# Substitutions in a nanobody against a bacterial DUF3467 domain-containing protein

Target, the DUF3467 domain-containing protein: MHTAYANVCNVLGSREEITLLFGTNQAWQAGSGELAVKLSQRVVLTPYTAKRLAQMLEQGVREYEQRFGDIELS

Starting nanobody, numbered sequentially along the chain: EVQLVESGGGLVQAGDSLRLSCTASGRTGSIHYTAWFRQAPGKEREFVSVIVLRFANPDYADSVRGRFSISADSAKNTVYLQMNSLKPEDTAVYYCAVGTGSGFPWIDLDDEYDHWGQGTQVTVSS

All structures and binding outcomes here come from computed models of the complex, not from measurement.

## D108E

Asp108, in the nanobody's CDR3, rests against target Ser14 and hydrogen-bonds to the backbone of target Arg15. Substituting glutamate gives a candidate that underperforms the starting design in silico, and the starting design remains the current lead. The complex cannot be modelled with confidence. The charge is unchanged, so the extra methylene may carry the carboxylate past its partner in this binding geometry.

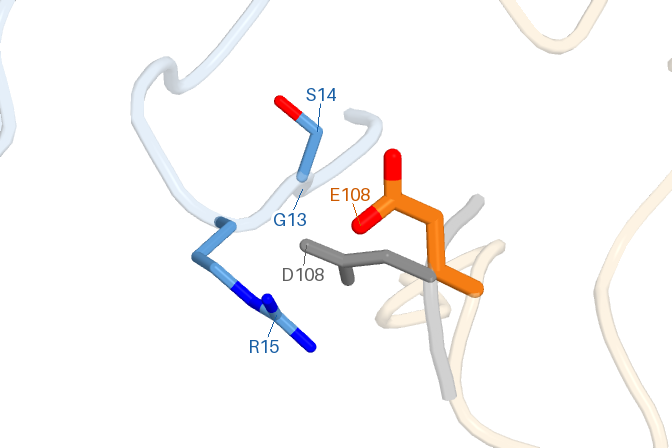
D108E beside target Gly13, Ser14 and Arg15, with the old side chain in gray, the new one in orange and target residues in blue. Each close-up shows one of several predicted models, with close polar atoms joined by dashes; the text counts only contacts that most of the models share.

## E112Q

Glu112, further along CDR3, has no consistent contact with the target. With glutamine here, the candidate performs on a par with the current lead in silico and is not kept. Gln112 also stays clear of the target, which probably explains why removing the charge matters so little.

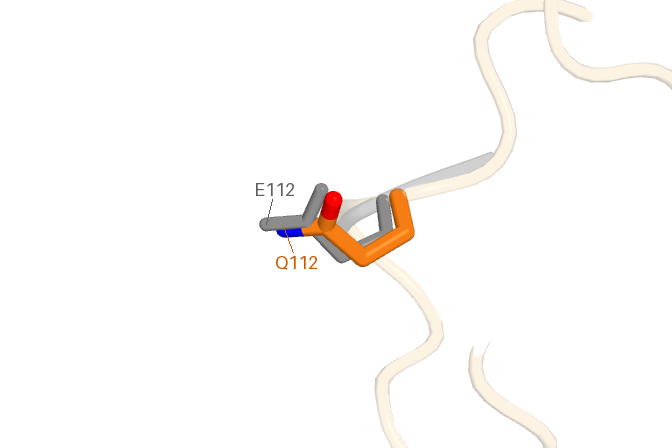
E112Q, with no target residue near enough to be drawn.

## R54E

Arg54 in CDR2 only grazes target Leu35. Reversing its charge leaves the predicted performance essentially unchanged, and arginine stays. Glu54 brushes the same leucine, while binder Ile107 loses touch with target Leu12. In this pose, position 54 seems too peripheral for its charge to count.

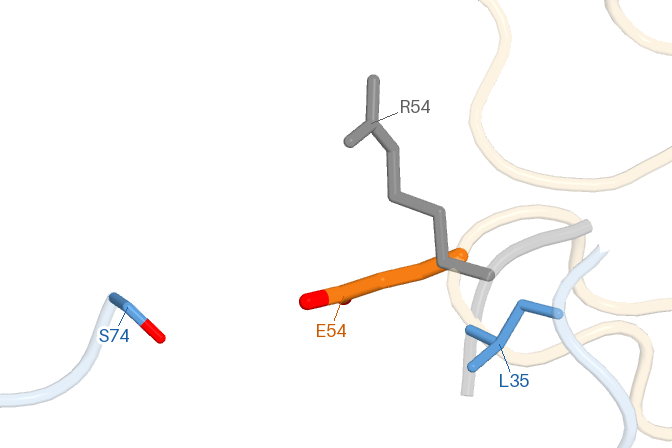
R54E near target Leu35 and Ser74.

## V50M

Val50 in CDR2 sits against Leu12, on a strand of the target. The methionine candidate underperforms in silico and is set aside. No reliable binding geometry emerges. Both side chains are hydrophobic, so methionine's greater length may be too much for a space that compact valine already fills.

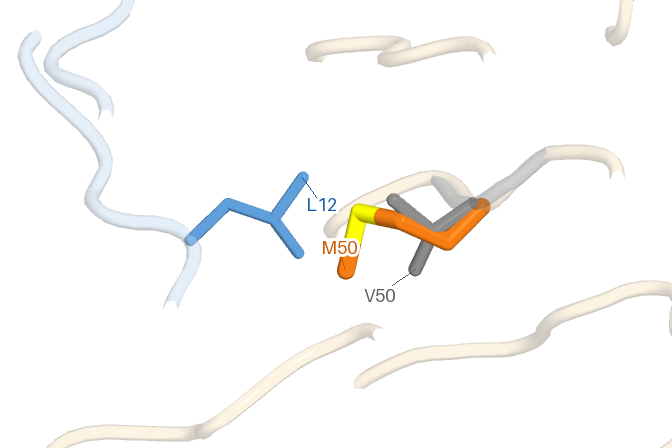
V50M beside target Leu12, with the variant laid onto the earlier design's pose.

## F104Y

Phe104 in CDR3 lies across target Val11, Leu12 and Gly13. Tyrosine adds just a hydroxyl, and the candidate underperforms by a wide margin in silico, so phenylalanine is retained. Its placement on the target is uncertain. A plausible reason is that this nonpolar patch offers neither room nor a hydrogen-bonding partner for the hydroxyl.

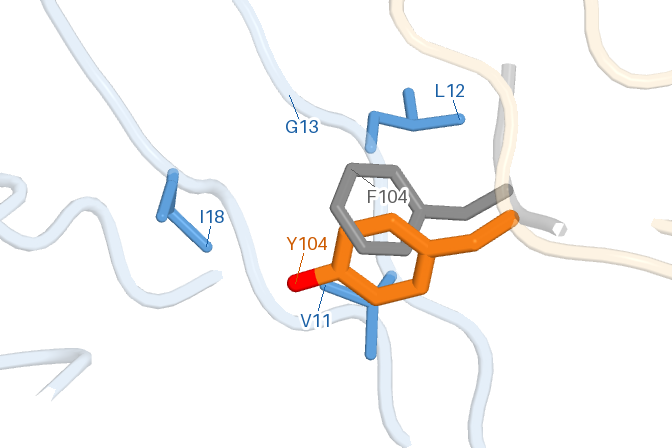
F104Y with target Val11, Leu12, Gly13 and Ile18.

## P105I

Pro105 in CDR3 touches target Leu12 and makes a backbone hydrogen bond with target Gly13. With isoleucine in its place, the candidate outperforms the starting design in silico and becomes the current lead.

Ile105 keeps the bond to Gly13 but gives up the Leu12 contact, and the nanobody shifts on the target. Binder Arg54 now hydrogen-bonds to Asn25 and lies against Val37, binder Val52 moves from Asn10 to Leu12, and binder Asp59 leaves Leu12 and Leu21. Removing proline's ring frees the backbone and restores its amide hydrogen, which may let CDR3 settle more comfortably along the target strand.

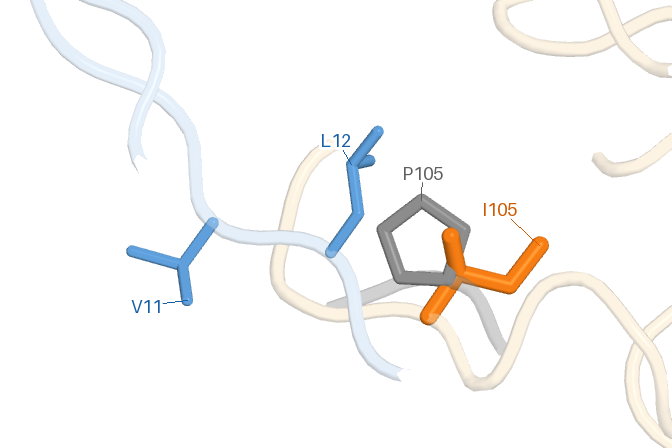
P105I next to target Val11 and Leu12.

## Y33G

Tyr33 in CDR1 hydrogen-bonds to target Asn10. Replacing it with glycine produces a candidate that heavily underperforms the current lead in silico and is dropped. The model finds no convincing way to seat it. Deleting the whole side chain probably leaves a gap and loosens the loop, besides removing the hydrogen bond.

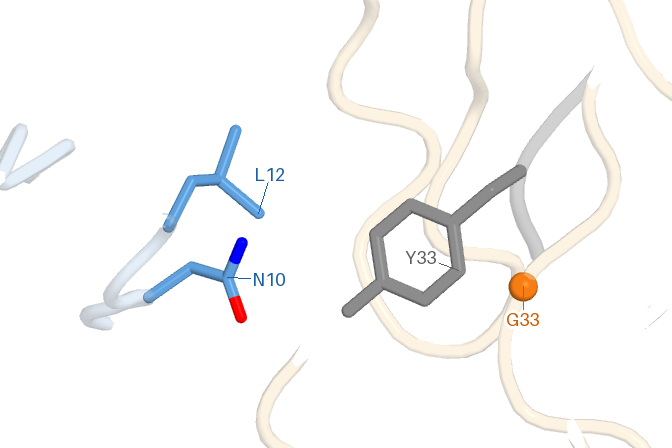
Y33G near target Asn10 and Leu12.

## Y33L

Leucine is next in place of Tyr33, the partner of target Asn10. This candidate roughly matches the current lead in silico, and tyrosine stays. Leu33 makes only glancing contact with target Leu12, and binder Val52 loses its own contact there. The hydrogen bond appears dispensable when a suitable side chain occupies the space.

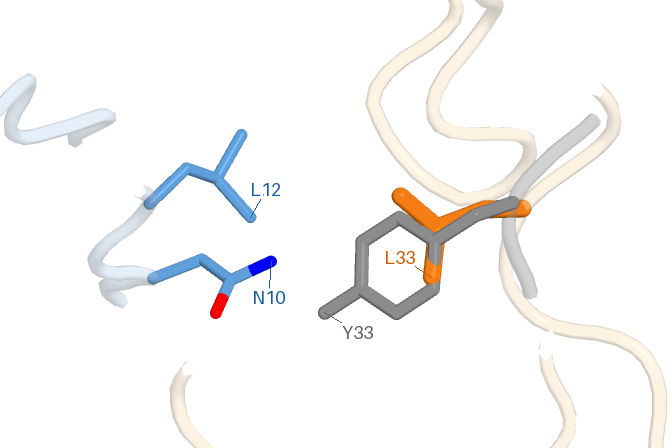
Y33L near target Asn10 and Leu12.

## W106Y

In the current lead, Trp106 of CDR3 covers target Gly13, Ser14 and Ile18. In silico, the tyrosine candidate underperforms, and it is not carried forward. Tyr106 still meets Gly13 and Ser14 but no longer reaches Ile18. Binder Tyr33 picks up target Leu12 and binder Asn57 picks up target Leu39, yet these gains apparently cannot replace the broad nonpolar face of the indole.

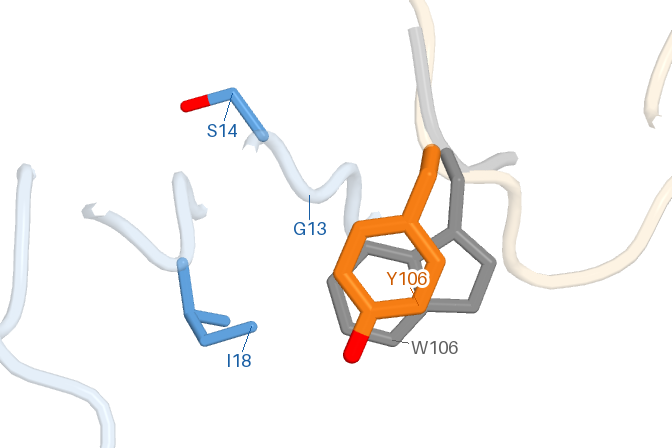
W106Y with target Gly13, Ser14 and Ile18.

## R54S

Since the pose shifted, binder Arg54 has a hydrogen bond to target Asn25 and a contact with target Val37. Shortening it to serine yields a candidate that underperforms in silico, so arginine is kept. Ser54 loses the hydrogen bond and only skims Val37, although binder Tyr33 gains target Leu12. A position that tolerated charge reversal in the earlier pose now seems to benefit from arginine's reach.

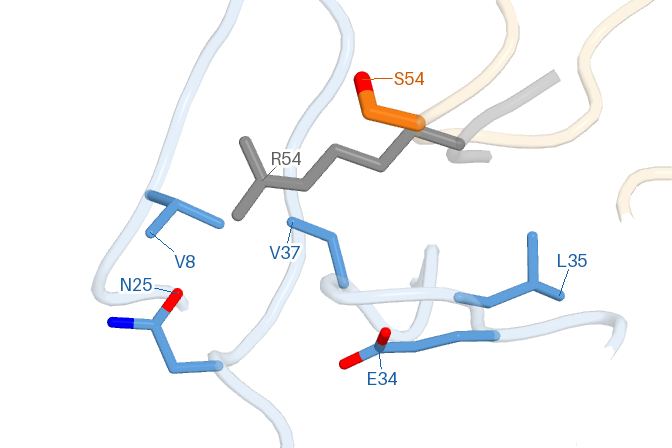
R54S among target Val8, Asn25, Glu34, Leu35 and Val37.

## I105L

Binder Ile105 holds target Gly13 through a backbone hydrogen bond. Its isomer leucine neither outperforms nor underperforms it in silico, and the current lead stands. Leu105 keeps that bond, and both it and binder Gly103 form backbone bonds with target Val11, while binder Asp108 slips off target Ser14. Because the position binds through its main chain, either aliphatic side chain seems to serve.

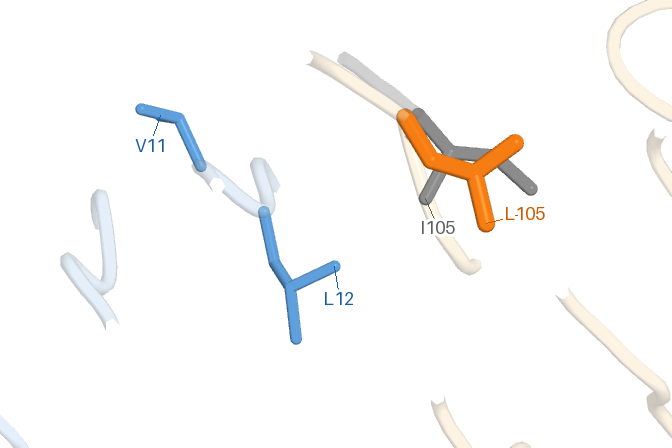
I105L next to target Val11 and Leu12.

## F104D

Binder Phe104 now touches target Ile18 as well as Val11, Leu12 and Gly13. Aspartate here underperforms in silico and is discarded. The predicted complex is too uncertain to interpret, but a small charged group is a poor chemical match for these residues. Together with F104Y, the result suggests that the patch favors a wholly nonpolar ring.

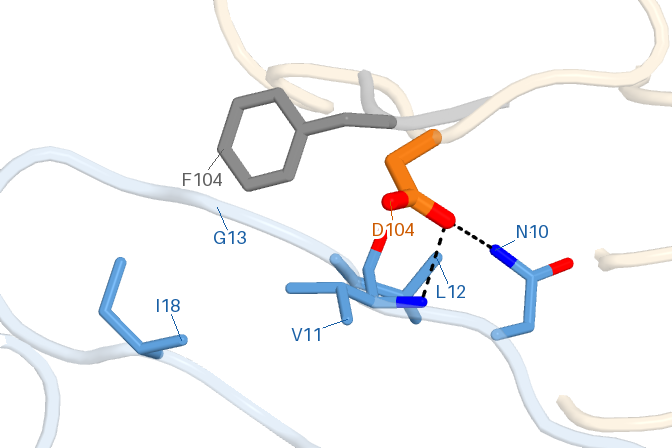
F104D with target Asn10, Val11, Leu12, Gly13 and Ile18.

## D108E on the P105I background

In the current lead, binder Asp108 rests against target Ser14 but lacks its original hydrogen bond to Arg15. This time the glutamate candidate outperforms in silico, and it takes over as the current lead, carrying P105I and D108E.

Glu108 keeps the Ser14 contact. Binder Gly103 and Ile105 gain backbone hydrogen bonds to target Val11, and binder Phe55 reaches target Phe22, while binder Phe104 leaves Leu12. The longer side chain may suit the shifted pose, allowing closer pairing with the strand. A substitution that underperforms in one background can thus deserve another test once the geometry changes.

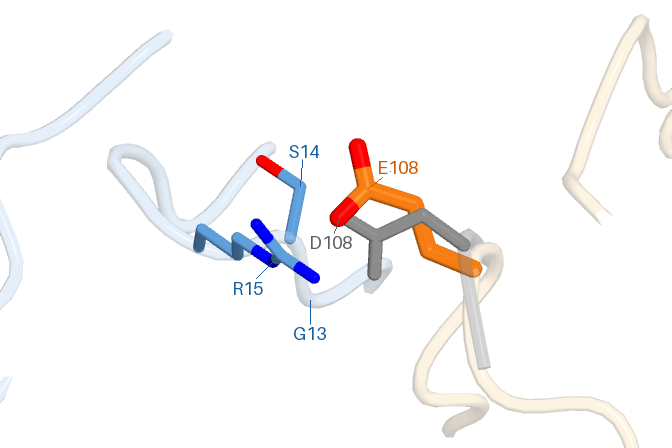
D108E on the P105I background, beside target Gly13, Ser14 and Arg15.

## Y33K

Binder Tyr33 still hydrogen-bonds to target Asn10. A lysine here underperforms severely in silico, leaving the current lead in place. The candidate has no dependable modelled pose. Lysine is long enough to occupy the site, so the difficulty may be its positive charge so close to nonpolar target Leu12.

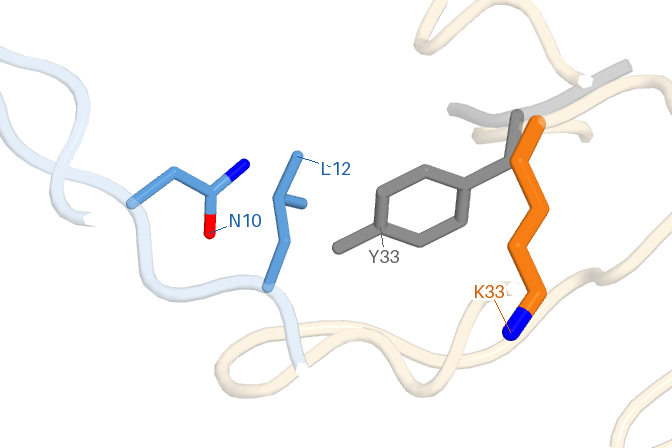
Y33K near target Asn10 and Leu12.

## Y33E

Glutamate brings the opposite charge in place of Tyr33 and its bond to target Asn10. The candidate comes out about level with the current lead in silico and is not adopted.

Glu33 only brushes Asn10. The backbone bonds to target Val11 disappear, and target Leu12 exchanges binder Val52 for Phe104. Target Arg15 gains a hydrogen bond to the backbone of binder Tyr60, but also comes near the like charge of binder Arg65. These changes may cancel out. The contacts do not explain why glutamate is tolerated when lysine is not.

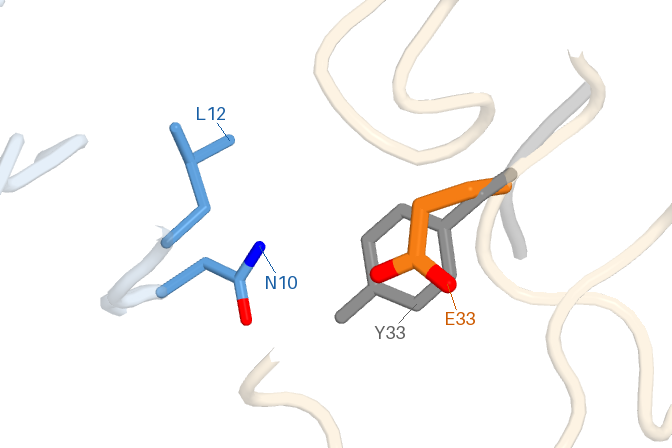
Y33E near target Asn10 and Leu12.

## I105D

The backbone of binder Ile105 now pairs with both Val11 and Gly13 of the target. With aspartate, the candidate falls far behind in silico, and isoleucine remains. No trustworthy complex is predicted. Although the bonds belong to the main chain, the side chain evidently matters: aspartate is costly to bury and tends to disfavor the extended conformation that strand pairing needs.

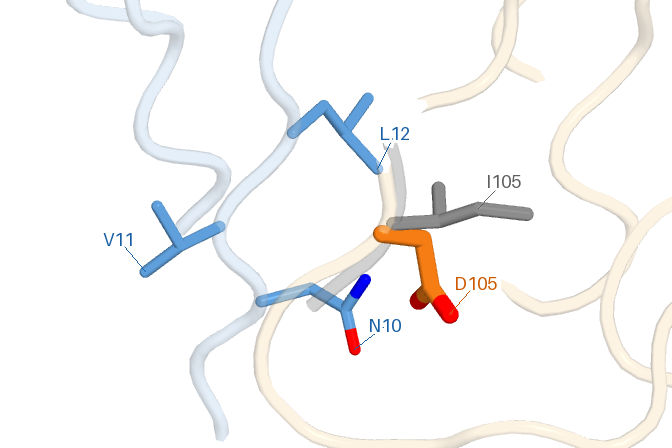
I105D with target Asn10, Val11 and Leu12.

## V52L

Val52 in CDR2 nestles against target Leu12 and Leu21. The leucine candidate greatly underperforms in silico and is rejected. Leu52 keeps Leu12 but loses Leu21. Binder Phe55 parts from target Phe22 and the backbone bonds to target Val11 vanish, though binder Phe104 regains Leu12. As at position 50, a larger hydrophobic residue may wedge apart surfaces that valine lets close.

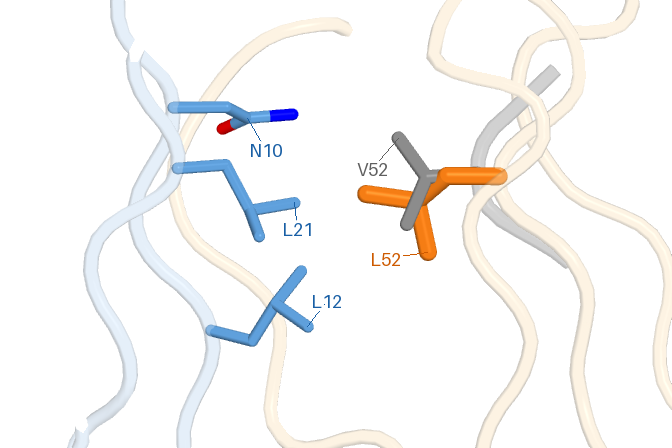
V52L among target Asn10, Leu12 and Leu21.

## G103E

Gly103 in CDR3 makes a backbone hydrogen bond with target Val11. Substituting glutamate gives a candidate that outperforms in silico, and G103E joins P105I and D108E in the current lead.

Glu103 itself only lightly touches target Asn10 and Val11. The backbone bonds to Val11 are lost, as is the contact between binder Val52 and target Leu12. In exchange, binder Tyr33 meets Leu12, binder Asn57 hydrogen-bonds to target Arg42, and binder Asp62 forms a salt bridge with target Arg15. The benefit is probably indirect, with a less flexible loop favoring a pose that engages these arginines.

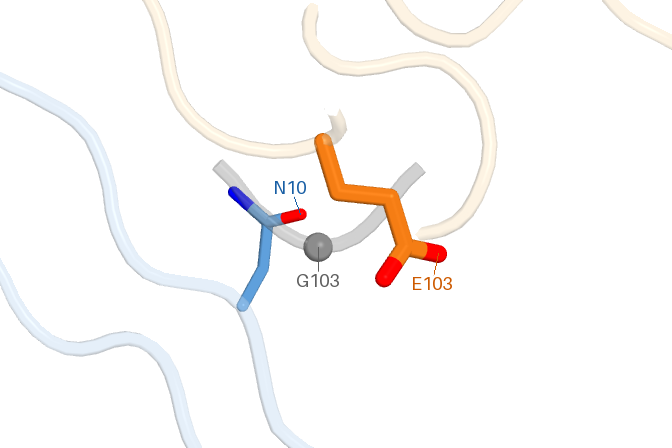
G103E beside target Asn10.

## I107L

Ile107 in CDR3 contacts target Leu12 and Ser14, and its backbone hydrogen-bonds to target Gly13. In silico the leucine candidate underperforms by a large margin, so the current lead is unchanged.

Leu107 retains Leu12 and the backbone bond but loses Ser14. Binder Phe104 lets go of target Ile18, and binder Trp106 of target Glu16. Binder Val52 returns to Leu12 and binder Arg65 moves away from Arg15, without making up the difference. Isoleucine's branch close to the backbone may brace the loop and position the neighboring aromatic rings.

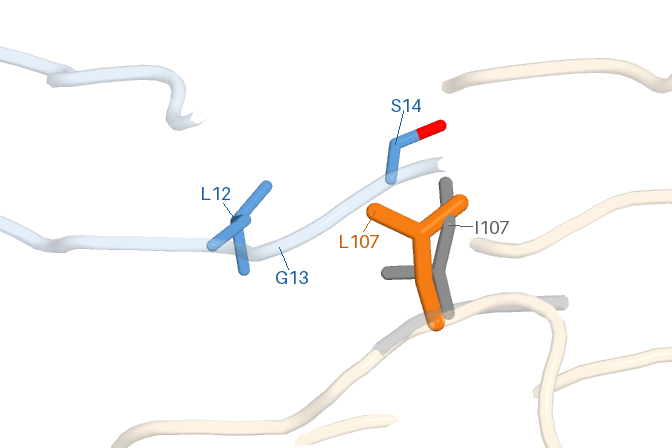
I107L with target Leu12, Gly13 and Ser14.

## The resulting design

The best design overall carries G103E, P105I and D108E. It far outperforms the starting nanobody in silico, although confidence in its predicted interface is only moderate.

Final sequence: EVQLVESGGGLVQAGDSLRLSCTASGRTGSIHYTAWFRQAPGKEREFVSVIVLRFANPDYADSVRGRFSISADSAKNTVYLQMNSLKPEDTAVYYCAVGTGSEFIWIELDDEYDHWGQGTQVTVSS

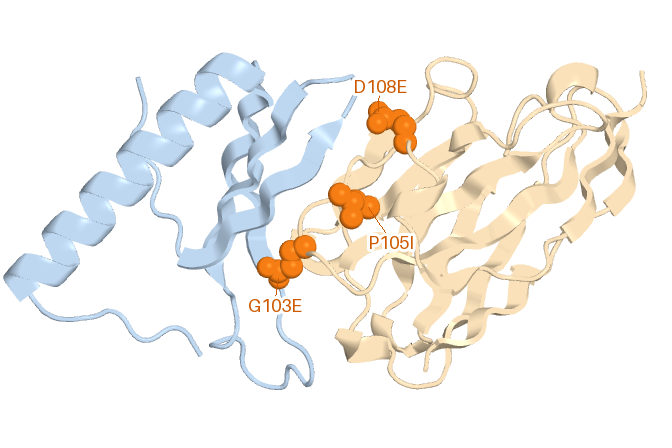
The whole final complex, with the target in pale blue, the binder in pale orange and the side chains that differ from the start as orange spheres.

## What the predictions favor against this target

The predictions favor a CDR3 that runs along the target strand from Val11 to Ser14, with the backbones of binder positions 105 and 107 hydrogen-bonded to Gly13. Position 105 suits isoleucine or leucine, whereas 107 prefers isoleucine. Phe104 and Trp106 supply broad aromatic surfaces over target Gly13 and Ile18. Glutamate is favored at 103 and, once Pro105 is replaced, at 108, where it ends up hydrogen-bonded to target Ser14 and the Arg15 backbone.

In CDR2, the models favor compact valines at 50 and 52, near target Leu12 and Leu21, and the long arginine at 54, beside target Val8 and Val37. Binder Phe55 covers a largely hydrophobic patch that includes target Val8, Leu21, Phe22, Val37 and Leu39. Binder Asp59 and Asp62 pair with target Arg15, and binder Asn57 bonds to Arg42, though none of these positions, nor 55, is tested by substitution. Position 33 in CDR1 accepts tyrosine, leucine or glutamate.

The predictions disfavor enlarging the valines, adding polarity at 104 or aspartate at 105, shrinking Trp106 or Arg54, moving the branch of Ile107, and placing glycine or lysine at 33.